# A Nanobody Against UPF0146 Protein MJ0688

The target was UPF0146 protein MJ0688 from *Methanocaldococcus jannaschii*.

Target sequence: MNVKIIVEFIKKFAEENNCKKIAEIGIGFKFDVARELSKYFDLIAIDINEKAIEKAKLLGLNAYKDDLFNPNISLYKNIDLIYSIRPPRDLQPYILDLSKKVNANLIIRPLLNEMPIKELKLKNYKGEVFYIKEKQI

Starting nanobody, numbered sequentially rather than by an antibody scheme: QVQLVESGGGLVQAGGSLRLSCAASGFTFSSYAMGWYRQAPGKQRELVAAISEGGDTRYADFVKGRFTISRGNAKNTVYLQMNSLSVEDTAVYYCATETYTEGWDTTDYWGQGTQVTVSS

In silico complex, binder last:
Amino acid sequence: MNVKIIVEFIKKFAEENNCKKIAEIGIGFKFDVARELSKYFDLIAIDINEKAIEKAKLLGLNAYKDDLFNPNISLYKNIDLIYSIRPPRDLQPYILDLSKKVNANLIIRPLLNEMPIKELKLKNYKGEVFYIKEKQI
Amino acid sequence: QVQLVESGGGLVQAGGSLRLSCAASGFTFSSYAMGWYRQAPGKQRELVAAISEGGDTRYADFVKGRFTISRGNAKNTVYLQMNSLSVEDTAVYYCATETYTEGWDTTDYWGQGTQVTVSS
Repeated sequence: MNVKIIVEFIKKFAEENNCKKIAEIGIGFKFDVARELSKYFDLIAIDINEKAIEKAKLLGLNAYKDDLFNPNISLYKNIDLIYSIRPPRDLQPYILDLSKKVNANLIIRPLLNEMPIKELKLKNYKGEVFYIKEKQI
Repeated sequence: QVQLVESGGGLVQAGGSLRLSCAASGFTFSSYAMGWYRQAPGKQRELVAAISEGGDTRYADFVKGRFTISRGNAKNTVYLQMNSLSVEDTAVYYCATETYTEGWDTTDYWGQGTQVTVSS
């Protein structure tokens, strides 16, 4: 996983789609992408693991615990872009559903060769593969 | 130790066909998604096709129905059938996979590649 290329793609996509507020879902204990993107965007970090959220806060991130199987929709009001890096397969349909409910753009970077929901468009970018949905206008 | 070894590349005339193979060892092949990637001189590496452990497939837009990815779990092998080849398909072709390692970290594994050259 190339953190620099992932940051570059998400930043480029967000700028092209006029995104100001973004959310990382399933951040876990990997904060490098969110810490870099938070320099450019109003970012929130989301995970169900309370220890991950505590660590994210210690590193200066706006982080919230949420269970994507039963999400607190109000956390995502006015979010322009949801992105998730290597989400569990079982979570992916719920992430897509949330993006539709709040009308946000979506980026998923799964494990290499994993196939998220077919509704998402495949994008090759500098050796990384992303799956995207643009919000409805 | 994970190893991926591509074969089946070579020189072919435009409009021709090649079948690439990737022999895998050192892991439980049937439990992982597999993919074919390519890199032409001076270009970025790109996904060509992917196949899930359950056999679901996805292709890059440039494939346009010309290539078929498949897997033989009994032989620990992933294949790429390439038909209607054109000069733009000239590249080194790699098979690859990515697995979880410690917790949320991952490791990707790449073969050494096989050259495909399409002449007009």

All structures and binding outcomes below were computed predictions, not laboratory measurements.

## Ala33→Ser/Thr57→Val

Ala33→Ser/Thr57→Val yielded a binder predicted to be equivalent to the starting nanobody. In CDR1, serine rested against target Asn113 as alanine had, while in CDR2, valine, like threonine, only grazed target Met115. Neither change of polarity created a new interaction, and the starting design remained the parent sequence.

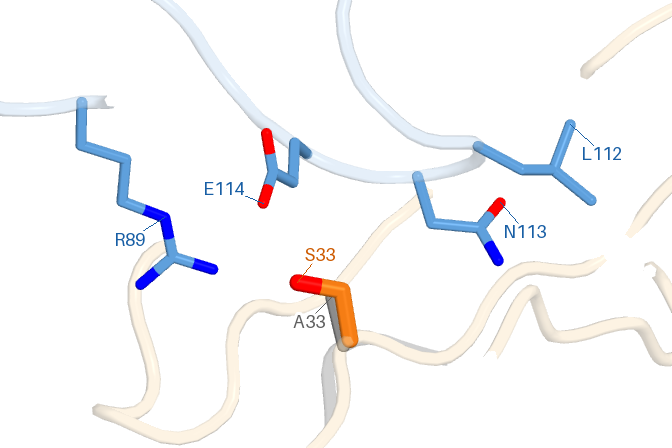
Ala33→Ser beside target Leu112, Asn113 and Glu114, with the old side chain gray, the new one orange and target residues blue. In every panel, a dashed line is a polar contact in that particular model; the text counts only contacts that most of the models share.

## Glu53→Ser/Asp61→Ser

Glu53→Ser/Asp61→Ser probably left the nanobody binding just as tightly, according to the prediction. Serine gave up the salt bridge from Glu53 to target Arg89, and framework position 61 had no lasting target contact in either form. That bridge appeared dispensable, but the mutations were not kept.

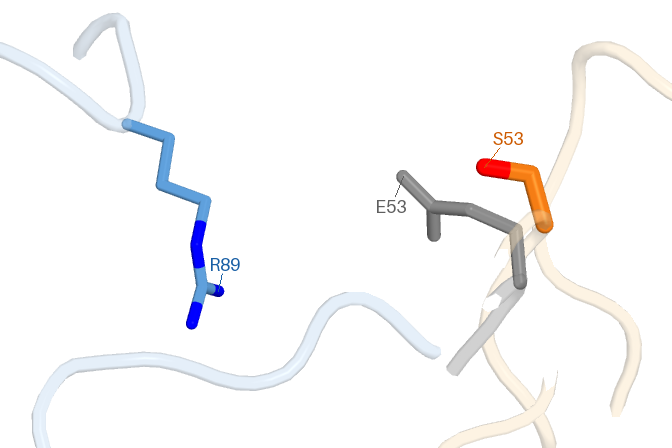
Glu53→Ser with target Arg89.

## Arg58→Asp/Glu98→Met

The Arg58→Asp/Glu98→Met mutant was predicted to bind far less avidly than the parent sequence and was discarded. In CDR2, Arg58 had lain against target Met115, Lys118 and Tyr131 and hydrogen-bonded to the target backbone at Pro116 and Leu120. In CDR3, Glu98 had paired with target Arg109 and contacted target Leu111 and Leu112. The mutant could not be placed reliably on the target. Aspartate, short and unable to donate arginine's hydrogen bonds, plausibly suited the site poorly, although the two effects were not separated.

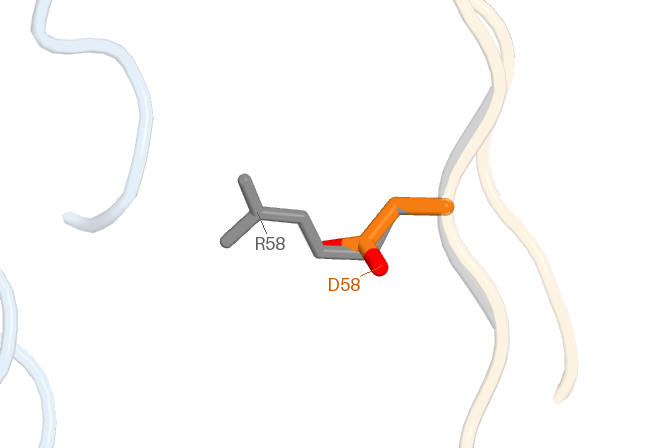
Arg58→Asp, with the old binder laid onto the new pose and no target residue near enough to draw.

## Glu53→Ser/Ala96→Val

Glu53→Ser/Ala96→Val yielded a looser predicted binder and was set aside. The bridge to target Arg89 disappeared again. Val96 in CDR3 preserved a backbone hydrogen bond to target Asn113, but framework Tyr37 lost its bond to that residue. Since Ser53 had been tolerated earlier, suspicion fell on the bulkier, branched valine.

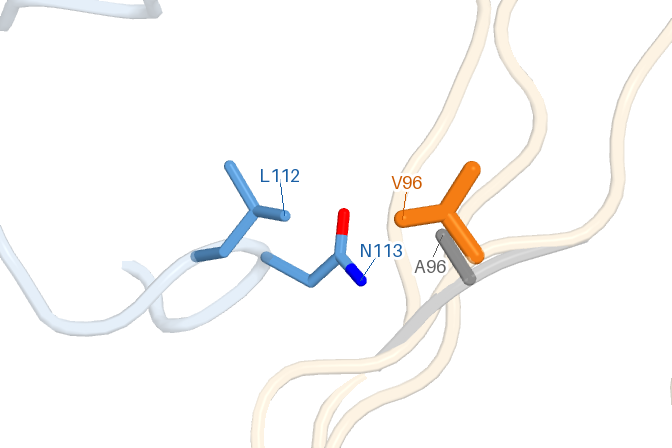
Ala96→Val near target Leu112 and Asn113.

## Glu53→Ser/Gly54→Glu

Glu53→Ser/Gly54→Glu was expected to leave the nanobody binding slightly more tightly. The carboxylate moved one step along CDR2, where Glu54 took over the salt bridge to target Arg89, perhaps with somewhat better geometry. This mutant became the parent sequence.

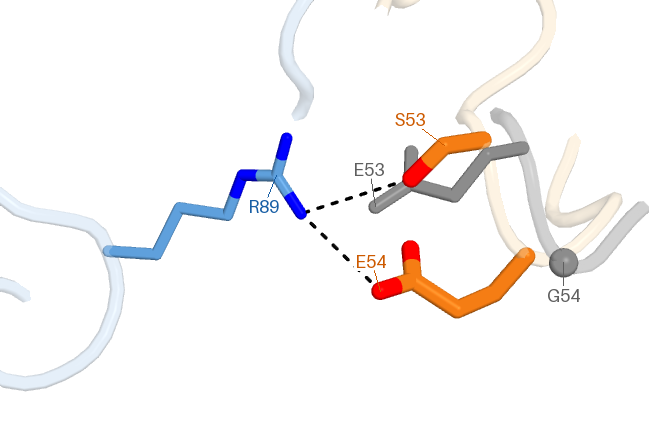
Glu53→Ser/Gly54→Glu with target Arg89.

## Tyr32→Trp/Glu54→Gly

The Tyr32→Trp/Glu54→Gly mutant was predicted to bind about as well as the parent sequence, which was retained. The larger ring in CDR1 still only brushed target Leu111. Glycine removed the new bridge to target Arg89, again suggesting that an ion pair from this part of the loop was worth little.

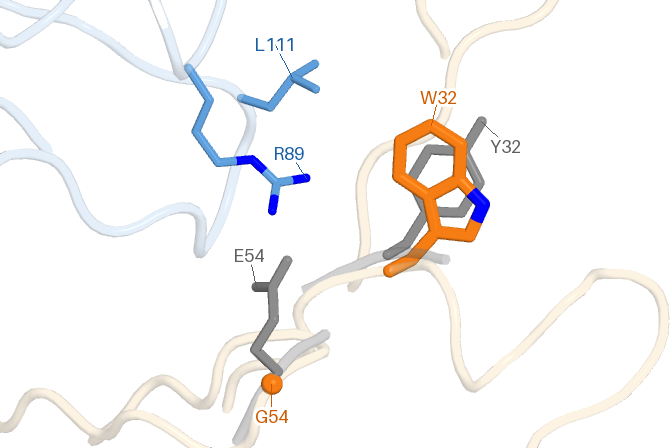
Tyr32→Trp/Glu54→Gly with target Leu111 and Arg89.

## Ser53→His/Arg58→Met/Glu98→Phe/Trp104→Tyr

Ser53→His/Arg58→Met/Glu98→Phe/Trp104→Tyr yielded a binder computed to match the parent sequence and was not adopted. Met58 lacked arginine's hydrogen bond to the target backbone but spread over target Asn113, Met115, Pro116, Leu122 and Tyr131. Phe98 surrendered the bridge to target Arg109 while staying against target Leu111 and Leu112. His53 and Tyr104 made no persistent contact. Nonpolar packing may have compensated for the lost polar bonds.

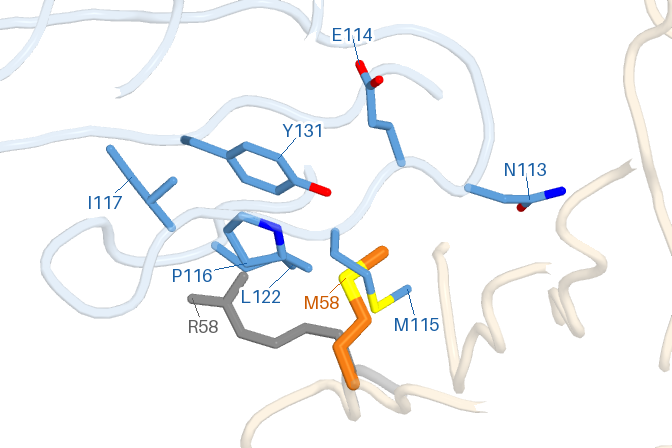
Arg58→Met among target Asn113, Met115, Pro116, Leu122 and Tyr131.

## Arg58→Leu/Glu98→Phe/Trp104→Tyr

As modelled, Arg58→Leu/Glu98→Phe/Trp104→Tyr probably left the nanobody binding less tightly, and it was dropped. Leu58 covered much the same surface as methionine, apart from target Asn113, and Phe98 again met the two target leucines. Tyr104 gained hydrogen bonds to target Arg86 and Pro87, while binder Thr106 left target Leu111. This mutant differed from the preceding one at both 53 and 58, so leucine's branched shape was only one possible cause.

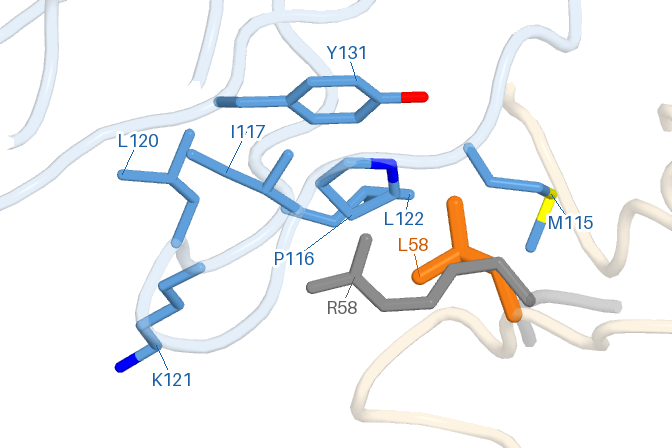
Arg58→Leu among target Met115, Pro116, Leu122 and Tyr131.

## Glu54→Gly/Asp56→Glu

The Glu54→Gly/Asp56→Glu mutant was expected to bind about as well as the parent sequence and did not replace it. The bridge to target Arg89 was lost without evident cost. The longer acid at 56 skimmed target Met115 and Lys118 but formed no ion pair with the lysine.

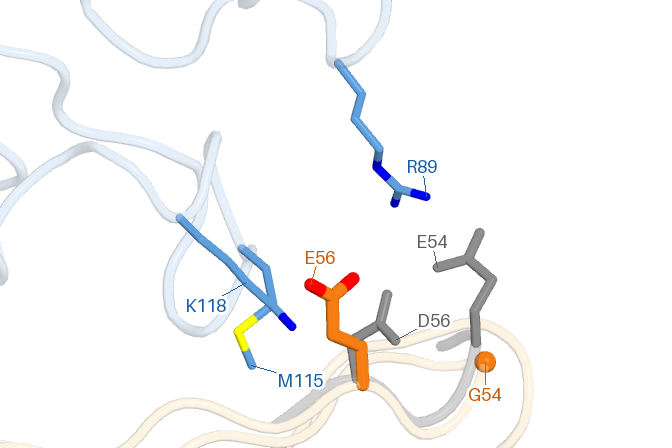
Glu54→Gly/Asp56→Glu with target Arg89, Met115 and Lys118.

## Glu54→Gly/Asp61→Lys

Glu54→Gly/Asp61→Lys yielded a binder predicted to be looser, and the parent sequence stood. Besides the bridge to target Arg89, framework contacts from Tyr37, Gln44 and Arg45 to target Leu112, Lys126 and Gly127 were lost. Earlier tolerance of Gly54 pointed toward the charge reversal, but position 61 had no stable target contact, so any effect was presumably indirect.

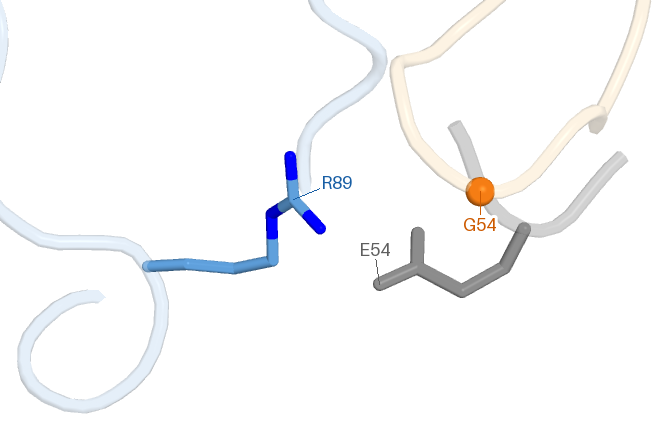
Glu54→Gly with target Arg89.

## Ser52→Asp/Glu54→Gly/Asp56→Glu/Lys64→Glu

Ser52→Asp/Glu54→Gly/Asp56→Glu/Lys64→Glu was predicted to leave the nanobody binding more tightly, and all four mutations were carried forward. Where serine had merely grazed target Met115, Asp52 settled against it and took over the bridge to target Arg89. The mutations at 54 and 56 had been neutral together, making Asp52 an attractive explanation. However, Glu64, though out of contact, could have helped by making the binder more negative toward a site rich in basic residues.

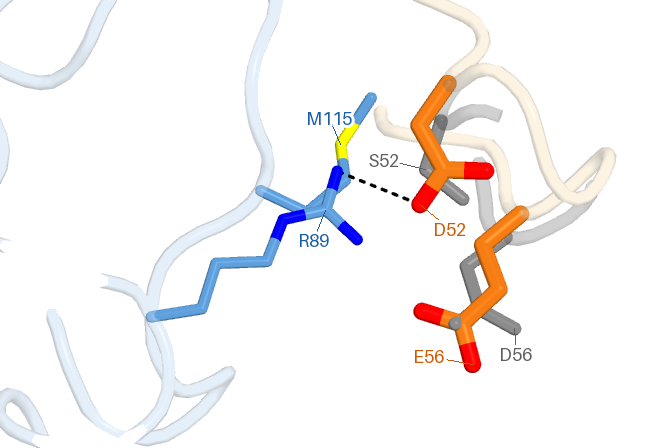
Ser52→Asp/Asp56→Glu with target Arg89 and Met115.

## Thr106→Asp

The Thr106→Asp mutant was computed to bind less avidly than the parent sequence and was not kept. This CDR3 position still touched target Arg86 and Leu111, and its hydrogen bond to the arginine became a salt bridge. Binder Asp108, however, lost its bond to the backbone of target Met1. The ion pair may not have repaid the cost of desolvating a carboxylate close to other acids.

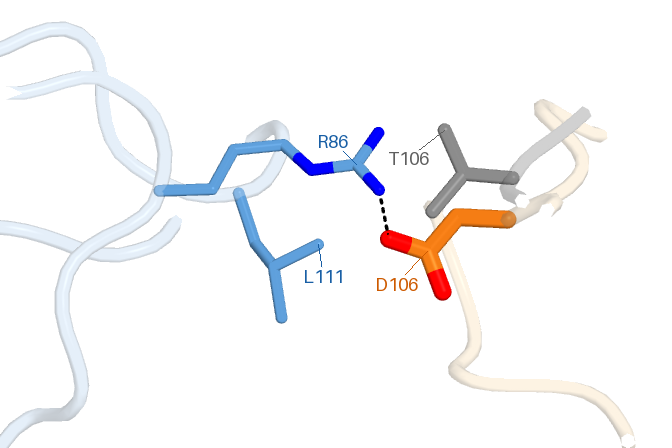
Thr106→Asp with target Arg86 and Leu111.

## Asp108→Tyr

Asp108→Tyr yielded a tighter predicted binder, which became the parent sequence. Aspartate had hydrogen-bonded to the backbone of target Met1 but sat near the like charge of target Glu128. Tyrosine only brushed target Leu112, so relief of repulsion seemed a likelier cause than ring packing. Elsewhere, binder Ala33 gained contacts with target Leu112 and Asn113 as binder Tyr37 lost them.

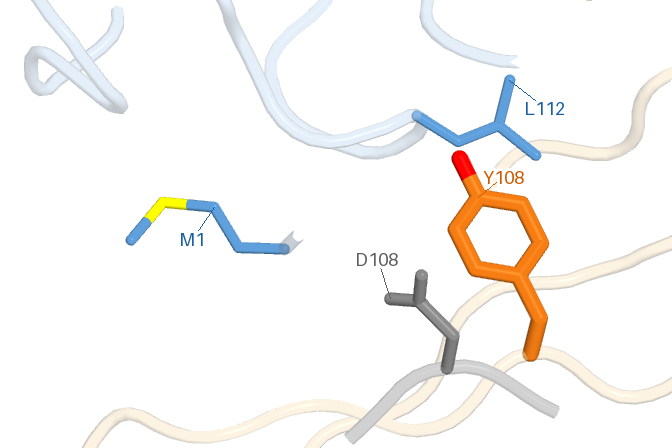
Asp108→Tyr with target Met1 and Leu112.

## Arg58→Ile/Tyr100→Leu

Arg58→Ile/Tyr100→Leu probably left modelled binding just as tight, and the parent sequence was unchanged. Isoleucine lay against target Met115, Leu122 and Tyr131 without arginine's bond to the backbone of target Pro116. Leu100 lost tyrosine's contact with target Leu111. The surface facing position 58 thus appeared able to accept even a branched hydrocarbon.

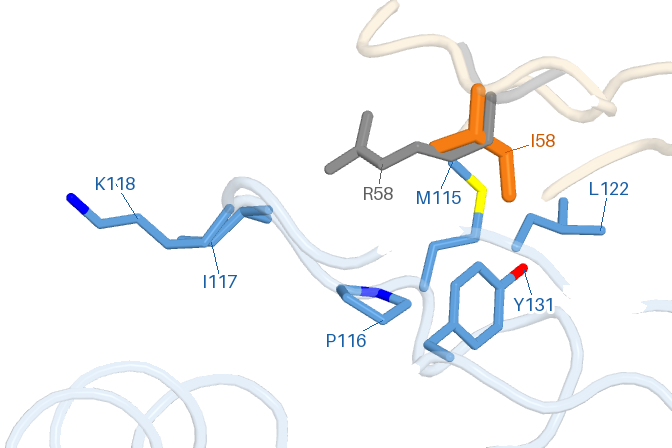
Arg58→Ile among target Met115, Pro116, Leu122 and Tyr131.

## Asp52→Tyr

The Asp52→Tyr mutant was predicted to bind less avidly than the parent sequence and was rejected. The ring stretched along the target from Asn113 to Pro116, but the salt bridge to target Arg89 was gone. In this background, broader contact apparently failed to replace a compact, complementary charge.

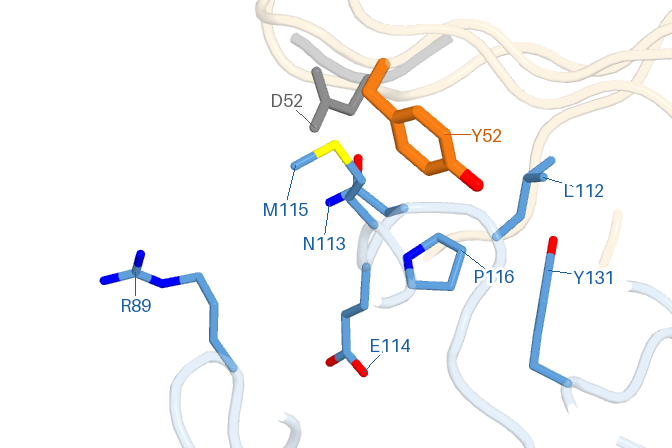
Asp52→Tyr with target Arg89 and the target segment from Leu112 to Pro116.

## Asp52→Tyr/Trp104→Tyr/Tyr109→Val

Asp52→Tyr/Trp104→Tyr/Tyr109→Val yielded a binder expected to equal the parent sequence, which stayed in place. Tyr52 made the same trade as before. Tyr104 leaned on target Phe29 instead of Lys30 and kept the backbone bond to target Arg86, while position 109 remained out of contact. Together the CDR3 mutations seemed to offset Tyr52, though the contacts did not clearly show how.

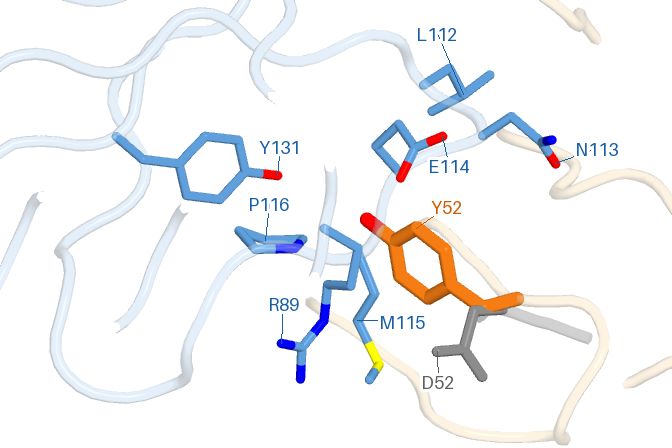
Asp52→Tyr in the triple mutant, with target Arg89, Asn113, Glu114, Met115 and Pro116.

## Thr106→Asp in the Tyr108 Background

Thr106→Asp was now predicted to leave the nanobody binding more tightly, and it was carried forward. Aspartate kept threonine's contact with target Leu111, reached target Met1 and formed a salt bridge with target Arg109. The background in which this mutation had been unfavorable differed only in carrying Asp108. Removing that neighboring acid had plausibly made a negative charge at 106 easier to accommodate.

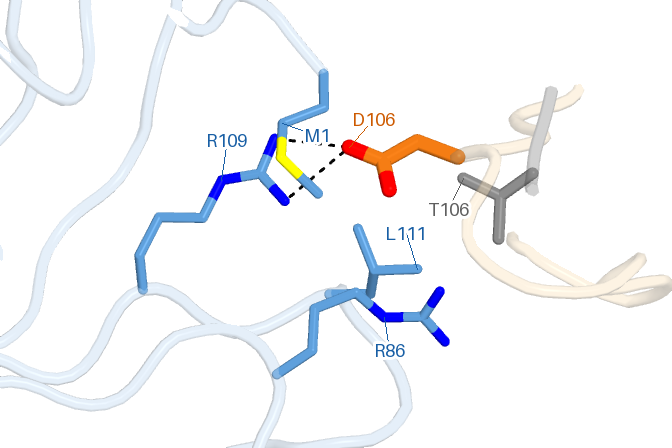
Thr106→Asp with target Met1, Arg86, Arg109 and Leu111.

## Glu56→Tyr/Tyr59→Val/Trp104→Asp

The Glu56→Tyr/Tyr59→Val/Trp104→Asp mutant was expected to bind more avidly than the parent sequence and was adopted. Where glutamate had scarcely reached target Met115, Tyr56 lay against it and hydrogen-bonded to the backbone of target Pro116. Position 59 remained marginal to target Leu122, and position 104 exchanged its contacts with target Lys30 for a backbone bond to target Arg86. Tyrosine's ring and hydroxyl offered a reasonable explanation, but no mutation was tested alone.

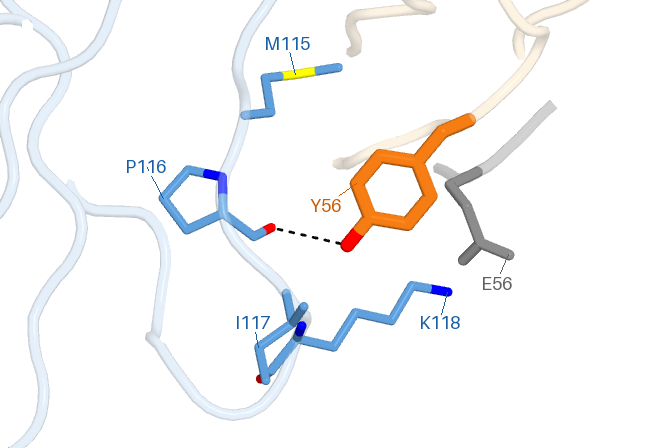
Glu56→Tyr with target Met115, Pro116, Ile117 and Lys118.

## The Resulting Nanobody

This last mutant was the best overall, with predicted binding far better than at the start. Its net changes were Ser52→Asp/Glu53→Ser/Asp56→Tyr/Tyr59→Val/Lys64→Glu/Trp104→Asp/Thr106→Asp/Asp108→Tyr, and its interface was modelled with confidence.

Final sequence: QVQLVESGGGLVQAGGSLRLSCAASGFTFSSYAMGWYRQAPGKQRELVAAIDSGGYTRVADFVEGRFTISRGNAKNTVYLQMNSLSVEDTAVYYCATETYTEGDDDTYYWGQGTQVTVSS

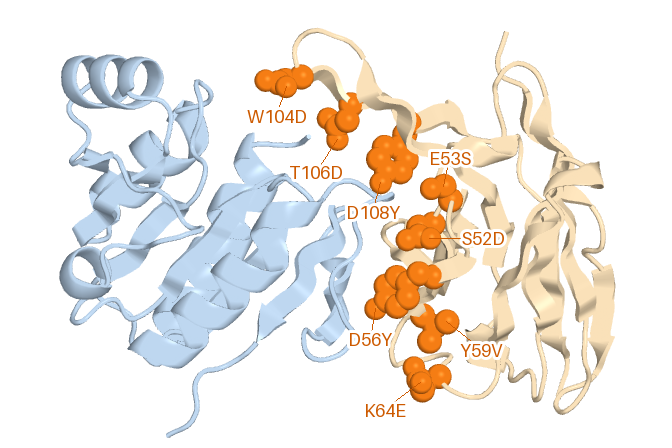
The final complex, with the target pale blue, the binder pale orange and side chains that differ from the start as orange spheres.

## What the Predictions Favored

The predictions favored a binder that combined packing and hydrogen bonds along the target loop from Leu111 to Lys118. Small binder residues, Ala33, Asp52 and Ser53, gathered around target Asn113, while binder Ala50, Tyr56 and Arg58 covered target Met115. Binder Glu98 and Tyr100 met the loop's leucine end, and framework Gln44, Glu46 and Leu47 extended the interface to target Asn124, Lys126 and Val129.

Positions 58 and 98 appeared to need side chains large enough to reach nonpolar surface. Methionine or isoleucine at 58 and phenylalanine at 98 were tolerated in some combinations, without gain. Acids were favored selectively. Aspartate was preferred to tyrosine at 52, although its bridge to target Arg89 was not among the final contacts. Asp106, ultimately paired with target Arg86 and Arg109, helped only once position 108 held neutral tyrosine.

The predictions argued against an acid at 108 near target Glu128 and, most strongly, against Asp58 combined with Met98. Combinations containing Val96, Lys61 or Leu58 were also disfavored. Neither an added salt bridge nor a larger contact surface reliably improved predicted binding, since the value of each seemed to depend on its neighbors.